User: A methionine lies beside a glycine on a helical face of my target, a bacterial DUF86 domain-containing protein. How does my 92-residue minibinder meet this site?

Target: MPKADEVRLRHMLDAGREALGYVQGRSRADLESDTMLARAVVRCLEIIGEAAARTSEATRSRYNQVPWAEMVGMRNSLIHAYFDIDLDTVWATLMDDLPPLIAKVEAILAAAHASGS

Starting binder: SREEKKERIKREVKREFPDPELEEIIDAFVDAMFEGEGDADRISSSDLVAQFRVLLRFVRRSSGPGGFREKALEIVRRQREALRRERREEER

The two are predicted to dock like this:
């Protein structure tokens, strides 16, 4: 795996962990009432999608258990997050999609370090 | 050719989303993806179907009646601009 793609996976992991940290102890309603919270988690999701978009086709094909296209689509849809975003969809992404993504990226990075470090 | 692939992908995405209201949005969406990616071999219909499905999730009913199409097209337009900028940076 190219070093640039490993860095991109690291960015995805860090942003995913950051987003989950922001919503720890919070609720769906908090996304609506706390604009700073909503903007912060959306920014994290944009970072994830940007890293996915820049990851090489070879890496994406090799680790096709990662939902690359969906993360790219997520970032592209969130560019205007502050006025027309479906907060139910944002919340579902945080609760249902991020934890499995984080686990998959952690496993990929762990395997990469075991072989090359 | 690149244009032939783009038209084929438009047909394939429309087959997955046959709602006539979506036709214009799909055309704009696929055009944006091709403008943002210089290598047509990196563009597949399955990826664009997945990405378009996500777009529909994020822009749906919360826009209100009559605003959905306009908001979806605005998001595609801004996506197009961002992808063009990213491509220019890569060619630097």

Model: All structures and binding effects here are computed, not measured. On binder helix 3, V54 rests against that pair, target G73 and M74, while F58 lies among target M74, S77, L78, I85 and T89. Binder D47, A50, Q51 and R57 extend this face. Helix 4 runs alongside, with salt bridges from binder K71 to target D84 and from binder E86 to target R75. This design is our initial template, meaning the best so far, on which each variant is built and judged.

User: Summarise the binding consequence of Q51A+E86D.

Model: Greatly reduced binding is predicted. In the template, binder Q51 covers target A69, V72 and G73, and binder E86 pairs with target R75. The variant has no reliable placement. Both side chains may now fall short, but their effects cannot be separated.

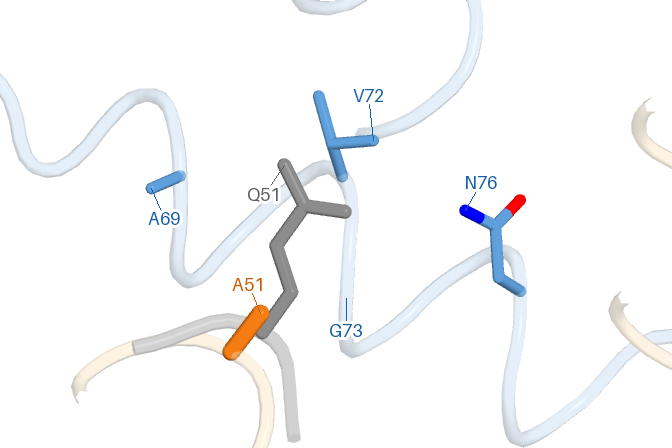
Q51A near target A69, V72, G73 and N76, with the old side chain gray, the new one orange and target residues blue. Each close-up shows one of several predicted models, with close polar atoms joined by dashes; some don't hold up in repeat predictions, and the text doesn't count them.

User: Verdict on V54Y+I75Q?

Model: Detrimental to predicted binding. Binder Y54 keeps target G73 and M74 but trades E70 for S77, while Q75 on binder helix 4 brushes target N76 and S77. The salt bridge to target D84 passes from binder K71 to R78, and binder R57 and F58 lose some packing. The bulky ring may shift the fit, though neither mutation is isolated.

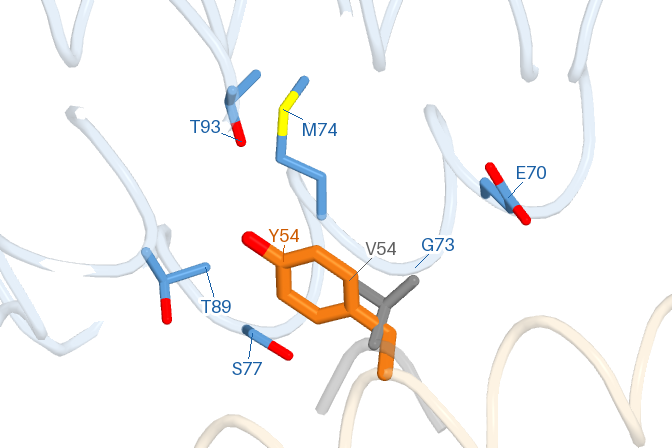
V54Y beside target E70, G73, M74 and S77.

User: Briefly, what is the expected effect of F58M+R60N?

Model: It is expected to diminish binding sharply. Binder F58 fills a largely hydrophobic patch, whereas loop residue R60 has no lasting target contact. No dependable complex emerges. Losing the ring is a plausible cause, but this pair cannot establish that.

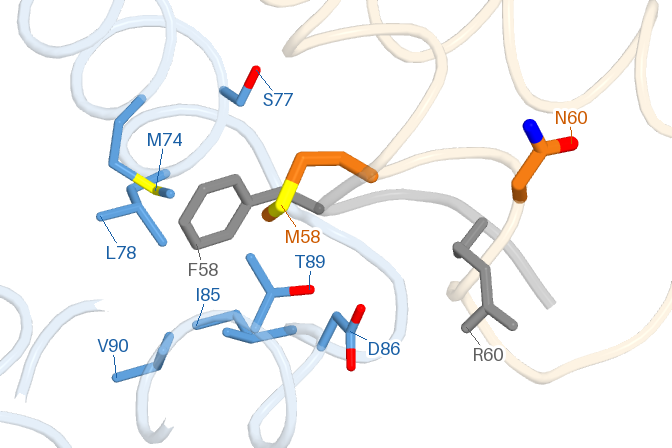
F58M+R60N with target M74, S77, L78, I85 and T89.

User: Is I75P better or worse at binding than the template?

Model: It is predicted to be far worse. Binder I75 has no steady partner on the target, yet the variant cannot be placed with confidence. Proline lacks the backbone hydrogen that helices use for bonding, so it probably distorts helix 4.

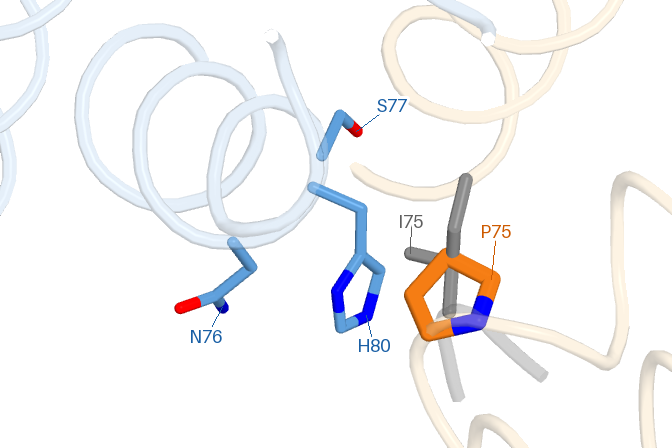
I75P laid onto the template's pose, near target N76, S77 and H80.

User: Is S62V+K71Y worth pursuing?

Model: No, its modelled binding is worse. Binder loop residue S62 grazes target D84 and D86, while valine here holds neither. Binder Y71 still lies against target D84, but a hydrogen bond replaces the salt bridge. Either change could be responsible.

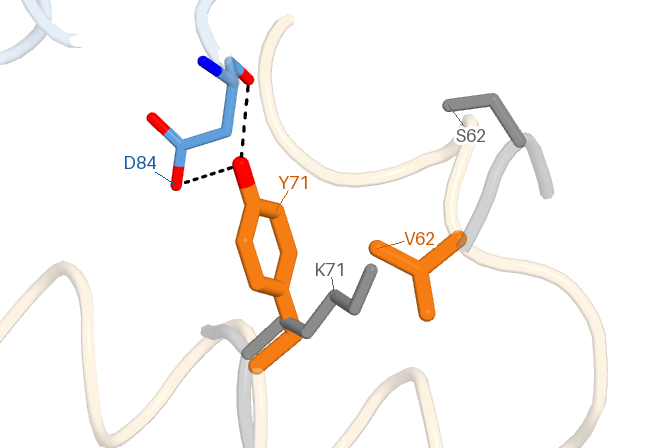
S62V+K71Y near target D84, with the old binder laid onto the new pose.

User: How would F58H+E86I affect the binder's hold?

Model: It is expected to compromise the hold severely. No trustworthy arrangement shows the new contacts. By inference, histidine is too polar to replace binder F58 against target M74 and L78, and isoleucine cannot pair with the charge of target R75.

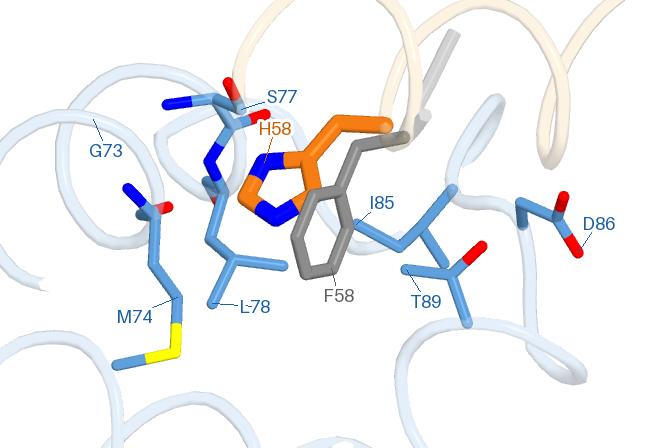
F58H laid onto the template's pose, among target M74, S77, L78 and I85.

User: Summarise the consequence of S62V alone.

Model: Reduced binding is predicted. Valine now leans on target D86, which serine only skims. Elsewhere, binder E90 gains a salt bridge to target R54, but binder D47 approaches the like-charged target E57, and packing on target T89 and F83 is reduced. The binder seems to shift, and S62V could explain the earlier decline without K71Y.

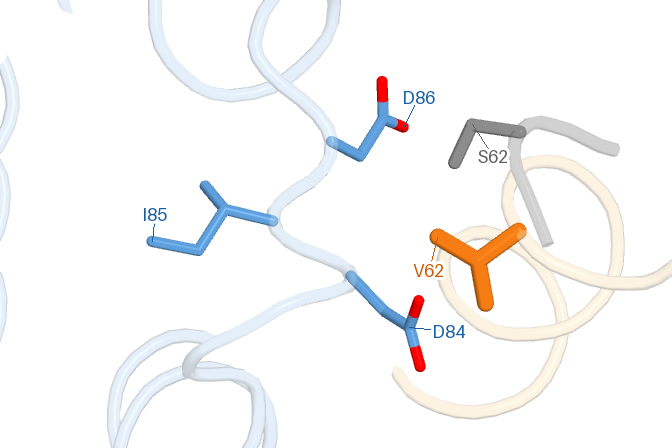
S62V beside target D84, I85 and D86.

User: Verdict on A50D+R60L?

Model: Strongly detrimental in the prediction, with no convincing bound position. Binder A50 sits against target E70, so aspartate would bring two negative charges together. That repulsion is a reasonable suspect, although the loop mutation may contribute.

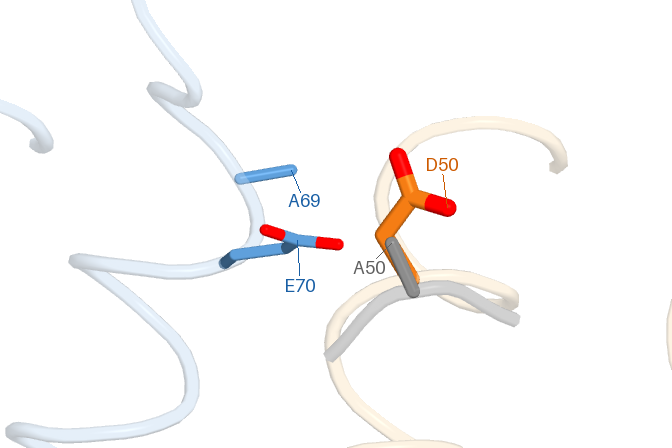
A50D beside target A69 and E70.

User: In short, what is the expected effect of F58V?

Model: It is expected to diminish binding greatly, and the docking becomes uncertain. This isolates binder position 58. Valine is hydrophobic but probably too short to span target M74, L78 and T89 as phenylalanine does.

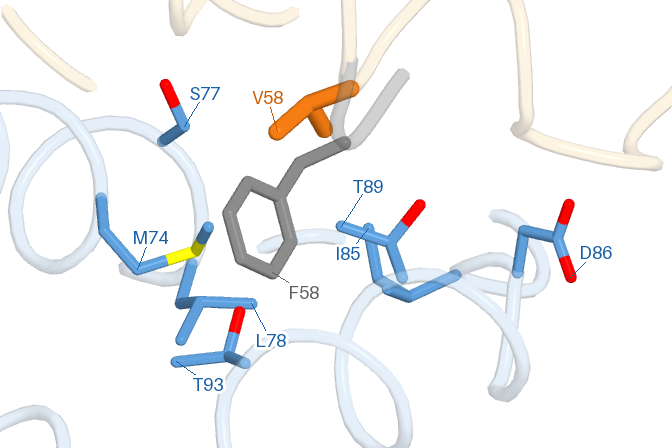
F58V among target M74, S77, L78, I85 and T89.

User: Is F58Y better or worse than the template?

Model: Its computed binding is far worse. Tyrosine retains target M74, S77 and T89 but loses L78 and I85, and binder R57 and R78 also lose packing. Its added hydroxyl apparently does not fit the hydrophobic end of the patch.

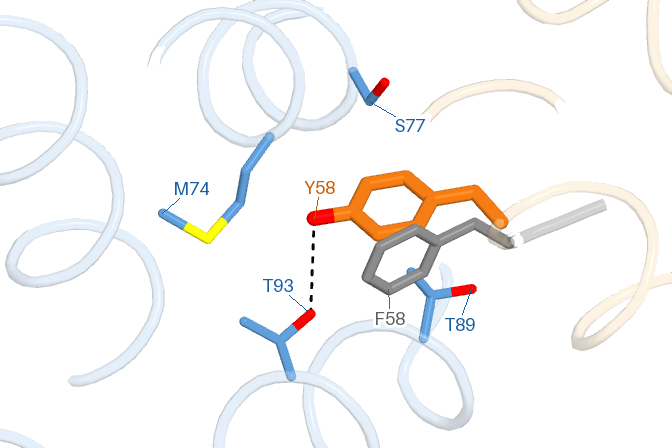
F58Y with target M74, S77, T89 and T93, the old binder laid onto the new pose.

User: Is E86M worth pursuing?

Model: No, it is predicted to bind far worse, with no reliable pose. Neutral methionine would relieve repulsion from target E50 but give up the salt bridge to target R75. The bridge seems to matter more. The earlier aspartate keeps the charge, so reach may count too, though that variant also carries Q51A.

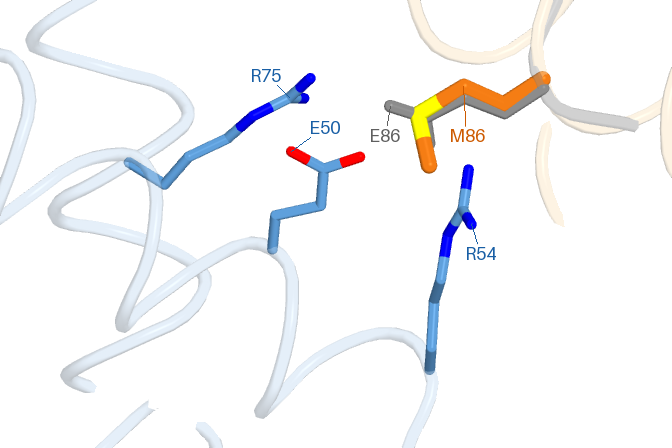
E86M laid onto the template's pose, near target E50, R54 and R75.

User: What would F58N do to the hold?

Model: The hold is expected to loosen greatly, and no credible complex forms in the prediction. Small, polar asparagine presumably cannot replace the ring's broad contact with target M74, L78 and I85.

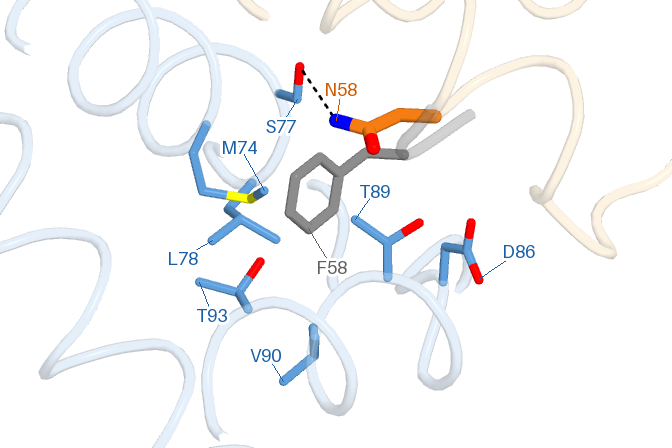
F58N among target M74, S77, L78 and T89.

User: Summarise the binding consequence of R57Y.

Model: Much reduced binding is predicted. Tyrosine still touches target T89 but lacks the backbone hydrogen bond that binder R57 makes with it. Binder R78 also leaves target F83. These modest changes do not fully explain so large a drop.

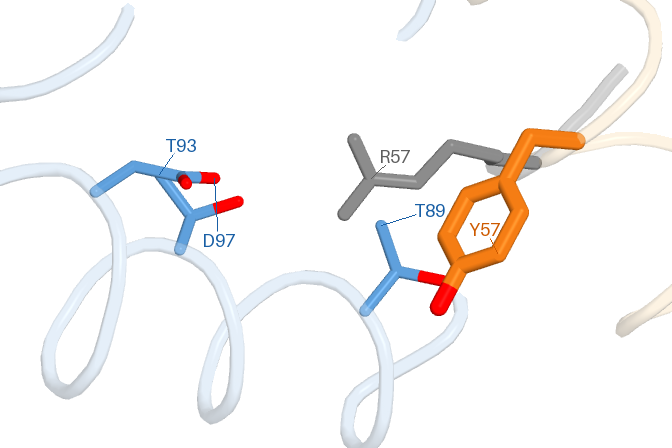
R57Y beside target T89, T93 and D97.

User: Verdict on R60P?

Model: Strongly beneficial to predicted binding, so this becomes the template. Where arginine has no steady contact, proline nestles against target loop residues D84 and I85. Binder F58 gives up target I85, and binder E86 no longer sits near target E50. Proline probably supplies a compact nonpolar surface while stiffening the binder's loop. The earlier asparagine and leucine here come with other mutations, so they offer no clean comparison.

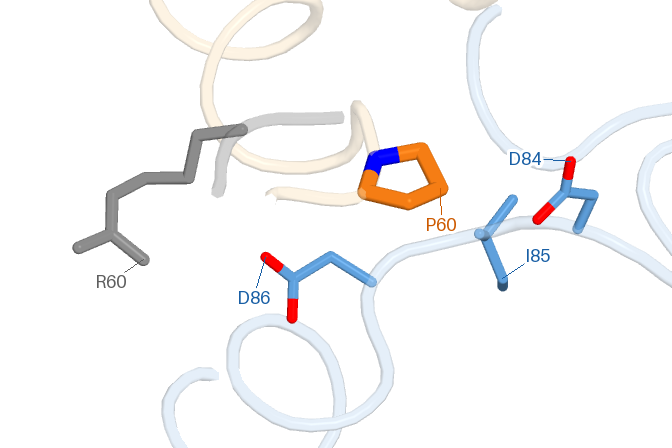
R60P beside target D84, I85 and D86, with the old binder laid onto the new pose.

User: Briefly, what is the expected effect of G67E+Q79M?

Model: It is expected to enhance binding, and both helix 4 mutations join R60P in the template. Binder position 67 has no lasting target contact before or after. Binder M79 stays against target N76 without glutamine's hydrogen bond to its backbone. Binder I75 now meets target S77 and binder R78 meets target A81, while binder K71 loses its bridge to target D84. Glutamate may steady the helix better than glycine, or methionine may improve the fit, but neither is tested alone.

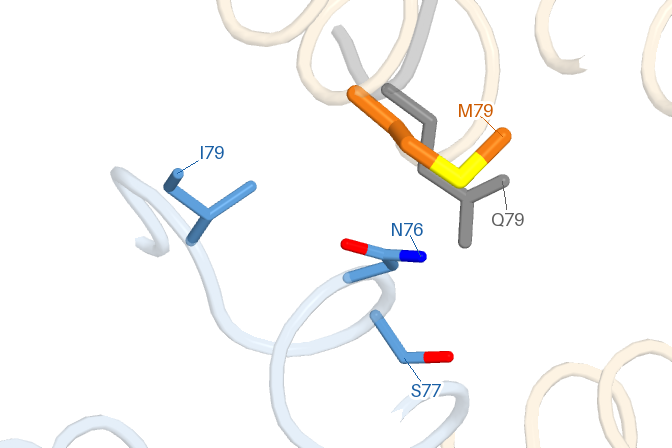
Q79M beside target N76, S77 and I79.

User: Is R61K better or worse than the template?

Model: It is predicted to be about equivalent, so the template keeps R61. In the binder's loop, lysine turns a glancing contact with target D86 into a salt bridge, but binder R78 loses its bridge to target D84. The two may cancel.

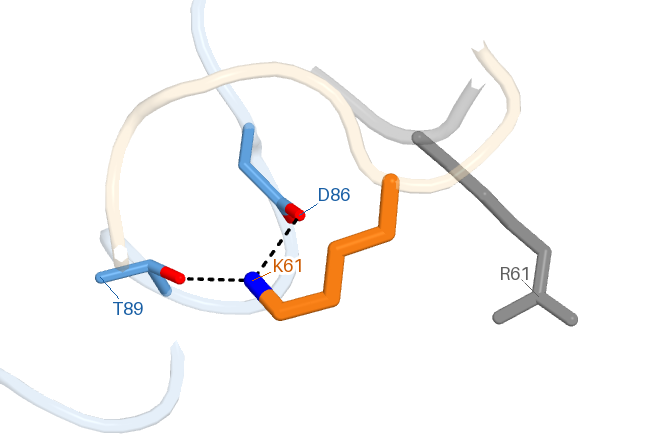
R61K beside target D86 and T89.

User: Which design is best overall?

Model: R60P+G67E+Q79M, which has a confidently modelled interface and is predicted to bind far better than the start.

Final binder: SREEKKERIKREVKREFPDPELEEIIDAFVDAMFEGEGDADRISSSDLVAQFRVLLRFVPRSSGPGEFREKALEIVRRMREALRRERREEER

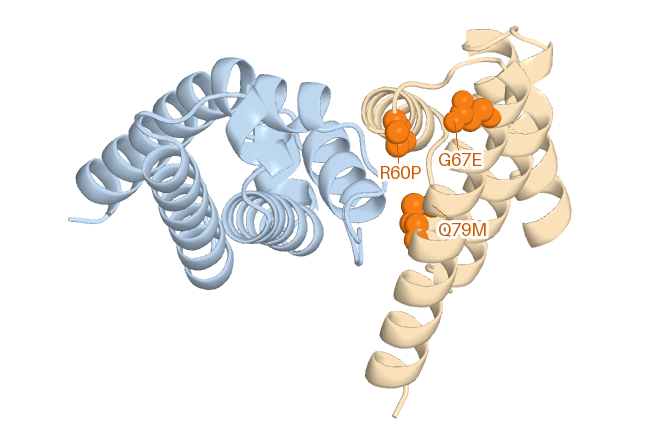
The whole final complex, with the target pale blue, the binder pale orange and the R60P+G67E+Q79M side chains as orange spheres.

User: What does this target want from a binder?

Model: The predictions favor phenylalanine at binder position 58, against target M74 and L78, and proline at binder position 60, against target D84 and I85. They also favor binder R57, which in the final complex meets target T89 and pairs with target D97, and a glutamate at binder position 86 to reach target R75.

Evidence from paired mutations is less direct. It supports compact binder A50 and V54, with Q51, over the target helix from A69 to M74. It also supports binder E67 together with M79, the latter resting on target N76.

The predictions argue against smaller or more polar residues at binder position 58, even tyrosine, and against tyrosine at 57, valine at 62, proline at 75 within helix 4, or losing the charge at 86. An acid facing target E70 is probably best avoided too.